# Mutations in an antibody Fv against a Phenylobacterium DUF6883 protein

The target was a DUF6883 domain-containing protein from Phenylobacterium sp., possibly a single domain of the full protein. Its site was largely helical, mixing aromatic and charged side chains, with additional loop and strand residues.

Target sequence: MRLPKGELAIVDDRKVIDYLLSSTHPIGRHKAQVFKSALGLTAEGAFFFKDELRRAAIEGEAEITGQDAYGVRFRIDFQLTLNSKTAVIRSAWLSPATDQPPVFLTAFVV

Starting heavy-chain and light-chain variable domains: VH: EVQLVESGGGLVQPGGSLRLSCAASGFDFGVYYMHWVRQAPGKGLEWVASINQGNGRISYADSVKGRFTISADTSKNTAYLQMNSLRAEDTAVYYCARFGYRAGGDSTSSGAFAYWGQGTLVTVSS VL: DIQMTQSPSSLSASVGDRVTITCRASQSISDYLAWYQQKPGKAPKLLIYSASTLQSGVPSRFSGSRSGTDFTLTISSLQPEDFATYYCQQSQYYPTWTFGQGTKVEIK

The two are predicted to dock like this:
Amino acid sequence: MRLPKGELAIVDDRKVIDYLLSSTHPIGRHKAQVFKSALGLTAEGAFFFKDELRRAAIEGEAEITGQDAYGVRFRIDFQLTLNSKTAVIRSAWLSPATDQPPVFLTAFVV
Amino acid sequence: EVQLVESGGGLVQPGGSLRLSCAASGFDFGVYYMHWVRQAPGKGLEWVASINQGNGRISYADSVKGRFTISADTSKNTAYLQMNSLRAEDTAVYYCARFGYRAGGDSTSSGAFAYWGQGTLVTVSS
Amino acid sequence: DIQMTQSPSSLSASVGDRVTITCRASQSISDYLAWYQQKPGKAPKLLIYSASTLQSGVPSRFSGSRSGTDFTLTISSLQPEDFATYYCQQSQYYPTWTFGQGTKVEIK
């Protein structure tokens, strides 16, 4: 299925730059190292990655992974090619119960 | 230091063609969007075209679709705008621009044009 | 597409005045709004990105704020070098990078 209101999806710059692609974040640095080794993707490519996440939110095949009072959680897997390398990215999203646009939670290389 | 330098502007007759170049230096070209933004005399800024080197995506403003072609040569760190079937309303200063990135201060994820060239004037007139 | 409506289209103010320029988006763009300054014959210069974050090297008299879909650029004390045209630009909905139509600030 498609992510509800995926064309309006919110990807927080701080999650991309300061967590997922940060070489110094206490927890996120482990994901950042995998993005770098698998794709050569670093904080310099943050807008490229945000653009790819936004595309995945619009065009990707979404799977429900959970639901609670805050809304429905979705998973979207997509291929990403950068620097002649290709990886599958698993992204997680929240569709809030308040009928607001979906919000990006996290991503990692599968 | 990041630099963008446009070239290729000039006077051309309606229906003619020009090719603009944007030479980039000072950072990794392959993960950045390159953009063309134009400004007609006495008018505001208008986005024209973009190319994403990381995924090969290209976008055009409706006003130029089918007439303009954006491309890039990563080995030369240069973006191009091929302009065909030029019209009087294409008269403008053409800027190349890109999103910002800098360790220690600037964010590339904002979609703000932090770097601009000096512009190159295209005049379409009989 | 997203419409960005700037107001006013022009204004005159004296050195030292507080100047406010408004940009309204036709739908939510979150914080993905930038402000630019352009002087005659020059390329635009980025002042503010992410609605309220000051670009490096920009004087602290410039500030930005957001209330819903309304965005404001404020110059707390207008200086002679602030005579320019100011543009907003949204970056939430790509590939179209929509600019406002501009606000010309003239010094009395």
């Amino acid at each position: 299925m498609r992510l509800p209101k995926g064309e309006l999806a919110i990807v927080d710059d701080r999650k991309v730059i300061d967590y997922l692609l940060s070489s110094t974040h206490p927890i996120g640095r482990h994901k950042a190292q995998v993005f770098k080794s698998a794709l050569g993707l670093t904080a310099e490519g943050a807008f490229f990655f945000k653009d790819e996440l936004r595309r995945a939110a619009i065009e990707g095949e979404a799977e429900i992974t959970g639901q609670d009072a805050y809304g429905v959680r979705f998973r979207i897997d997509f291929q990403l090619t950068l620097n002649s390398k290709t990886a599958v990215i698993r992204s997680a999203w929240l569709s809030p119960a308040t009928d607001q646009p979906p919000v990006f939670l996290t991503a990692f290389v599968v | 230091e990041v630099q963008l330098v446009e070239s290729g502007g000039g006077l051309v007759q309606p229906g003619g063609s020009l090719r603009l170049s944007c030479a980039a230096s000072g950072f990794d070209f392959g993960v950045y969007y390159m953009h063309w933004v134009r400004q007609a005399p006495g008018k505001g800024l208008e986005w024209v075209a973009s190319i994403n080197q990381g995924n090969g995506r290209i976008s055009y403003a409706d006003s130029v679709k089918g007439r303009f072609t954006i491309s890039a040569d990563t080995s030369k760190n240069t973006a191009y705008l091929q302009m065909n079937s030029l019209r009087a309303e294409d008269t403008a200063v053409y800027y190349c621009a890109r999103f910002g990135y800098r360790a220690g201060g600037d964010s590339t994820s904002s979609g703000a044009f932090a770097y601009w060239g000096q512009g190159t004037l295209v005049t379409v007139s009989s | 597409d997203i419409q960005m409506t700037q107001s006013p289209s022009s204004l005159s103010a004296s050195v030292g005045d507080r100047v406010t320029i408004t940009c309204r988006a036709s739908q939510s763009i979150s914080d993905y709004l930038a402000w630019y300054q352009q002087k005659p014959g020059k390329a635009p210069k980025l002042l503010i990105y992410s609605a309220s974050t000051l670009q490096s090297g920009v004087p602290s008299r410039f500030s930005g704020s957001r209330s819903g879909t309304d965005f404001t650029l404020t110059i707390s004390s207008l200086q002679p070098e602030d005579f320019a045209t100011y543009y907003c630009q949204q970056s939430q909905y790509y590939p179209t990078w929509t600019f406002g139509q501009g606000t010309k600030v003239e010094i009395k």

Numbering is sequential along each chain and follows no antibody scheme. All structures were predicted, and every outcome was computed from their interfaces rather than measured.

In the starting design, heavy-chain Tyr33 and Phe99 and light-chain Tyr94 and Trp97 surrounded target Phe47. Heavy-chain Val31, Tyr32 and Tyr101 lay against target Glu44, while heavy-chain Ser109 hydrogen-bonded to target Asp13 and Lys50.

## Heavy-chain tyrosine 101 to phenylalanine; light-chain serine 30 to lysine

Predicted affinity decreased relative to the starting design. Tyr101, in CDR-H3, had rested against target Glu44, whereas light-chain Ser30 had no steady contact. The mutant could not be placed reliably on the target, and the effects of the missing hydroxyl and the added charge could not be separated.

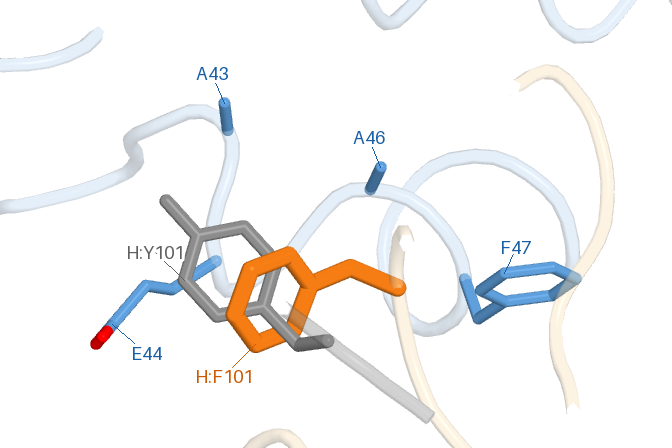
Heavy-chain tyrosine 101 (gray) to phenylalanine (orange), with target residues including Glu44 and Phe47 in blue. Throughout, dashed lines are the polar contacts of just the one model drawn; the text follows the consensus of the predictions, so the two can differ.

## Heavy-chain tyrosine 33 to threonine and glycine 111 to asparagine

This mutant was expected to be a much weaker binder. Tyr33, in CDR-H1, had packed against target Phe47 and hydrogen-bonded to Asp51, and threonine was probably too short to do both. Heavy-chain Gly111 had only grazed Phe47. No dependable pose emerged to show either replacement's contacts.

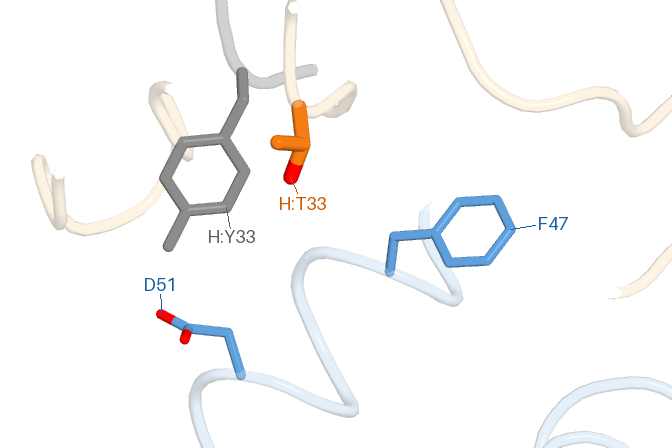
Heavy-chain tyrosine 33 to threonine, beside target Phe47 and Asp51.

## Heavy-chain aspartate 28 to serine, phenylalanine 99 to histidine and tyrosine 101 to asparagine

Predicted affinity increased greatly, making this the best design so far. In CDR-H3, His99 kept a ring against target Phe47, and Asn101 exchanged packing on target Glu44 for a hydrogen bond to its backbone. Heavy-chain Ser28 made no steady contact, but removed an acid that may have repelled Glu44. The pose also shifted, adding a bond between the backbones of heavy-chain Gly54 and target Asn83. No single mutation could take the credit.

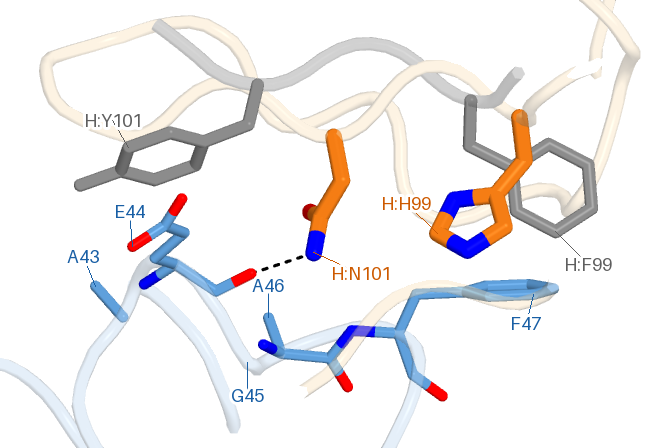
Heavy-chain tyrosine 101 to asparagine and phenylalanine 99 to histidine, with target Ala43 through Phe47.

## Heavy-chain tyrosine 32 to lysine; light-chain tyrosine 32 to tryptophan

The modelled interface deteriorated. Despite its complementary charge, heavy-chain Lys32 did not replace the tyrosine's packing and hydrogen bond with target Glu44. Light-chain Trp32 spread across target Asp13, Phe47 and Lys50 but lost the hydrogen bond to Lys50. The pose moved, and heavy-chain Val31 and Gly54 also lost contacts.

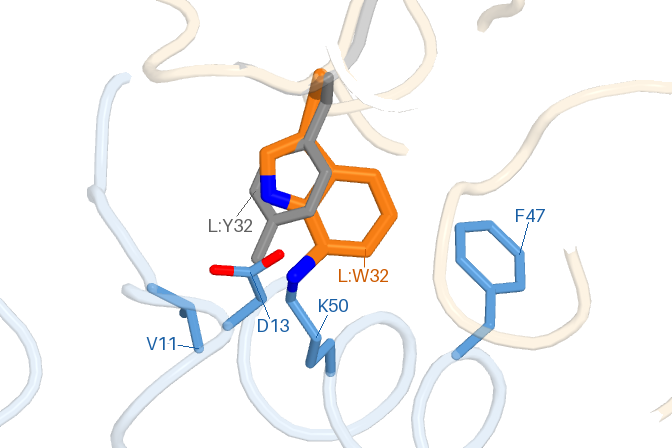
Light-chain tyrosine 32 to tryptophan near target Asp13, Phe47 and Lys50, with the old binder laid onto the new pose.

## Heavy-chain histidine 99 to tyrosine, asparagine 101 to tyrosine and serine 109 to proline

These CDR-H3 mutations were predicted to destabilize the complex severely. All three positions had touched the target, with Ser109 bonding to target Asp13 and, through its backbone, to Lys50. Proline lacks a hydroxyl and a backbone NH and constrains the loop, a plausible cost, though the mutant's pose was too uncertain to confirm it.

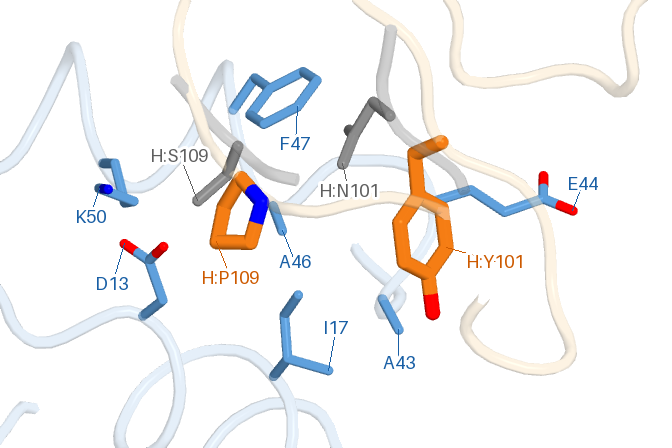
Heavy-chain serine 109 to proline and asparagine 101 to tyrosine, near target Asp13, Glu44 and Lys50.

## Heavy-chain serine 28 to threonine and histidine 99 to tyrosine; light-chain glutamine 92 to asparagine

Predicted affinity was far lower, with no reliable pose. Gln92, in CDR-L3, had hydrogen-bonded to target Arg54, which the shorter asparagine might not reach. Heavy-chain Tyr99 had now accompanied two large losses, suggesting a poor fit beside target Phe47, although it was never tested alone.

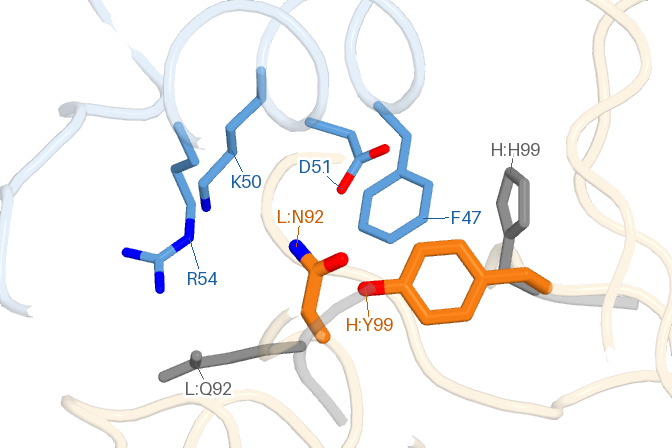
Light-chain glutamine 92 to asparagine and heavy-chain histidine 99 to tyrosine, laid onto the earlier pose near target Phe47 and Arg54.

## Light-chain tyrosine 32 to phenylalanine and tyrosine 93 to glutamate

Predicted affinity was essentially unchanged, and the mutations were not kept. Light-chain Phe32 gave up the hydrogen bond to target Lys50 and leaned on Arg54. Light-chain Glu93 traded packing against target Phe47 and Asp51 for a salt bridge to Arg55, but sat near the negative Asp51. These gains and losses may have cancelled.

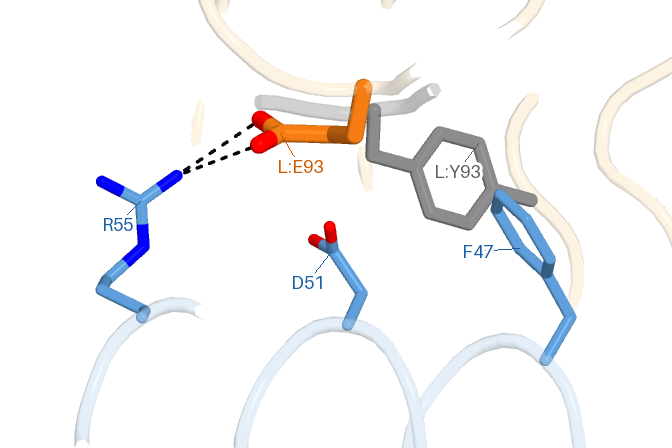
Light-chain tyrosine 93 to glutamate, with target Phe47, Asp51 and Arg55.

## Heavy-chain glycine 54 to glutamine; light-chain serine 91 to leucine

The result was expected to be a weaker binder. Gln54, in CDR-H2, reached target Phe48 and Leu82 and still bonded to the Asn83 backbone, while light-chain Leu91 only brushed target Arg54. Losses elsewhere may have outweighed the gains: heavy-chain Asn55 left Phe48, and light-chain Tyr32 lost its bond to target Lys50.

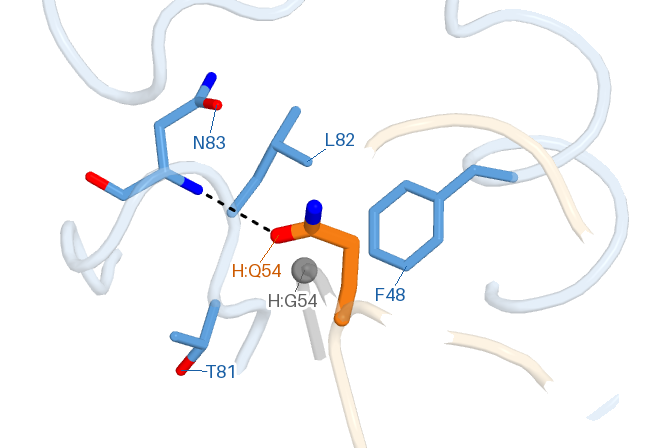
Heavy-chain glycine 54 to glutamine, with target Phe48, Thr81, Leu82 and Asn83.

## Heavy-chain asparagine 52 to isoleucine; light-chain tyrosine 93 to arginine

The modelled interface improved, and both mutations were carried forward. Ile52, in CDR-H2, kept the contact with target Phe48 while offering that ring a nonpolar partner. Arg93, in CDR-L3, no longer packed against target Phe47 but added a salt bridge to Asp51. Either change could have contributed.

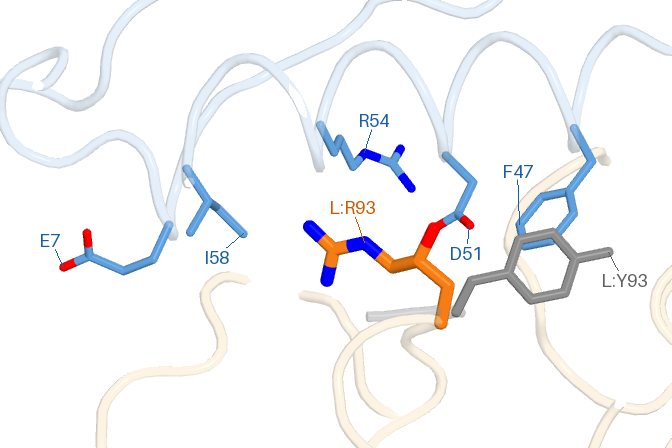
Light-chain tyrosine 93 to arginine, near target Phe47, Asp51 and Arg54.

## Heavy-chain arginine 57 to threonine, arginine 102 to asparagine and glycine 111 to aspartate

Predicted affinity decreased sharply. Two salt bridges disappeared, from heavy-chain Arg57 to target Glu52 and from heavy-chain Arg102 to target Asp18. The threonine instead bonded to target Arg55, the asparagine lay against Ala46 and Phe47, and the aspartate paired with Arg54. These contacts apparently could not compensate, and bonds to the target backbone at Glu44 and Asn83 were lost too.

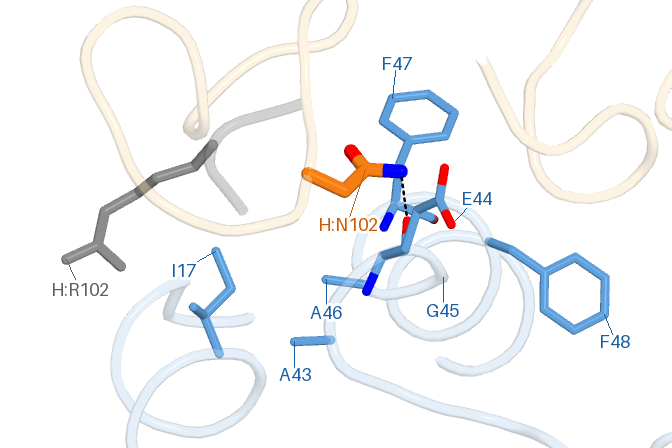
Heavy-chain arginine 102 to asparagine, near target Ile17, Ala46 and Phe47.

## Heavy-chain tyrosine 32 to histidine; light-chain serine 30 to aspartate and arginine 93 to tyrosine

Compared with the best design so far, predicted affinity was lower. Heavy-chain His32 preserved the contacts with target Glu44, and light-chain Asp30 found no steady partner. Restoring light-chain Tyr93 swapped the salt bridge with target Asp51 for a bond to the Glu7 backbone. That was a plausible cause, although heavy-chain Asn101 also lost its bond to Glu44.

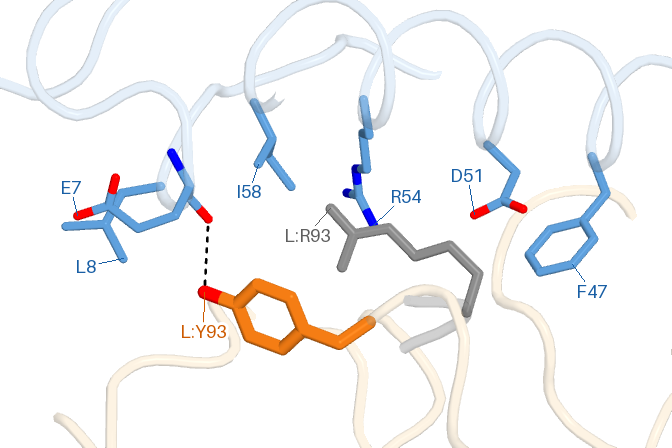
Light-chain arginine 93 to tyrosine, near target Glu7 and Asp51.

## Heavy-chain serine 109 to proline and glycine 111 to threonine

The modelled interface deteriorated markedly. In CDR-H3, Ser109 had rested on target Phe47; Pro109 only skimmed target Asp13, and Thr111 took up packing against Phe47. These modest contact changes did not explain so large a loss. Both mutations restrict the backbone, so the loop may have been strained.

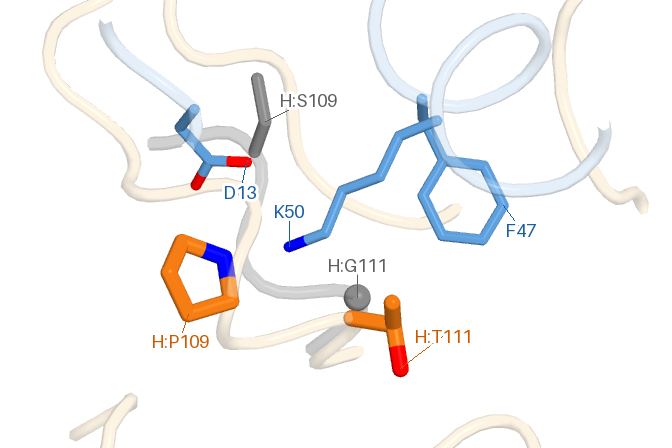
Heavy-chain serine 109 to proline and glycine 111 to threonine near target Asp13, Phe47 and Lys50, with the old binder laid onto the new pose.

## Light-chain serine 28 to proline and serine 91 to glutamate

This pair was predicted to stabilize the complex and was kept. Pro28, in CDR-L1, turned a glancing contact with target Leu8 into nonpolar packing, while light-chain Glu91 scarcely reached target Phe47. Some benefit may have been indirect, since heavy-chain Ser109 gained packing against target Ile17 and a hydrogen bond to Lys50. Heavy-chain Asn101 lost its bond to the target Glu44 backbone, which therefore seemed dispensable.

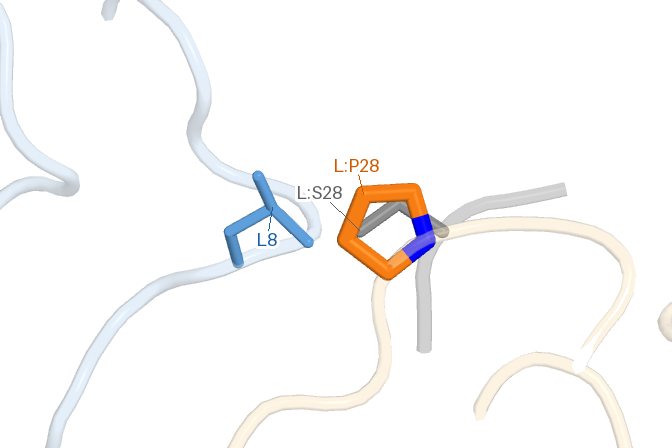
Light-chain serine 28 to proline, beside target Leu8.

## Heavy-chain isoleucine 52 to glutamate; light-chain proline 28 to isoleucine

Predicted affinity decreased. Heavy-chain Glu52 gave up packing against target Phe48 and formed a salt bridge to Arg55, but sat close to the target's Asp51 and Glu52, which probably repelled it. Neighbouring CDR-H2 bonds to the target backbone at Thr81 and Asn83 disappeared, and light-chain Ile28 made only marginal contact with target Leu8.

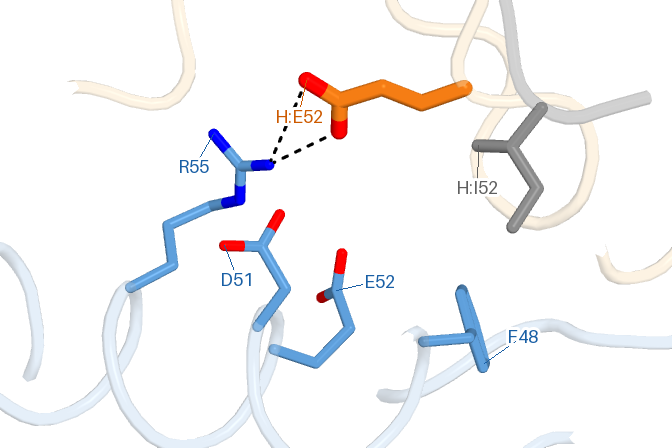
Heavy-chain isoleucine 52 to glutamate, with target Phe48, Asp51, Glu52 and Arg55.

## The final design and the target's preferences

The best design overall was the mutant that introduced light-chain Pro28 and Glu91. It also carried heavy-chain Ser28, Ile52, His99 and Asn101 and light-chain Arg93. Its interface was modelled with confidence, and its predicted affinity was far higher than the starting design's.

Final sequences: VH: EVQLVESGGGLVQPGGSLRLSCAASGFSFGVYYMHWVRQAPGKGLEWVASIIQGNGRISYADSVKGRFTISADTSKNTAYLQMNSLRAEDTAVYYCARHGNRAGGDSTSSGAFAYWGQGTLVTVSS VL: DIQMTQSPSSLSASVGDRVTITCRASQPISDYLAWYQQKPGKAPKLLIYSASTLQSGVPSRFSGSRSGTDFTLTISSLQPEDFATYYCQQEQRYPTWTFGQGTKVEIK

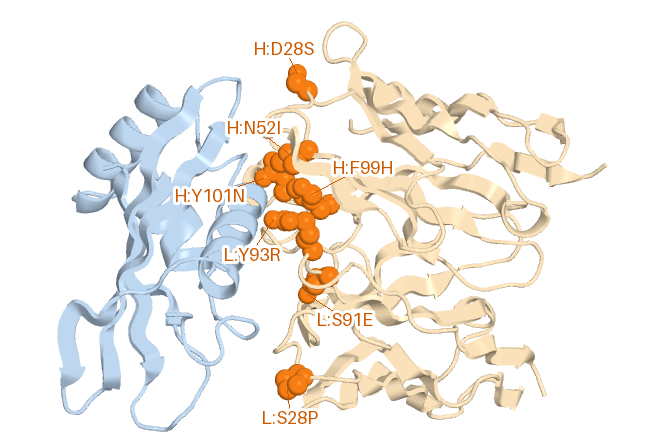
The final complex, with the target pale blue, the binder pale orange and side chains that differ from the start as orange spheres.

The predictions favored rings at heavy-chain Tyr33 and His99 against target Phe47, nonpolar heavy-chain Ile52 against target Phe48, and compact light-chain Pro28 against target Leu8. Arginines met the target's acids: heavy-chain Arg102 paired with Asp18, heavy-chain Arg57 with Glu52, and light-chain Arg93 with Asp51 and Glu52. A hydrogen-bonding ring at heavy-chain position 32 held target Glu44, small polar heavy-chain Ser109 linked target Asp13 and Lys50, and heavy-chain Gly54 and Asn55 bonded to the target backbone.

On the heavy chain, the predictions disfavored threonine at 33, lysine at 32, glutamate at 52, tyrosine at 99, proline at 109, loss of the interface arginines, and every replacement tried for Gly54 or Gly111. Acids that reached target Arg55 brought no net gain, probably because Asp51 lay nearby. Because mutations always came in groups, these preferences remained inferences. Together they favored covering the target's two phenylalanines, pairing the surrounding acids with positive charges, and keeping heavy-chain positions 109 and 111 small and flexible.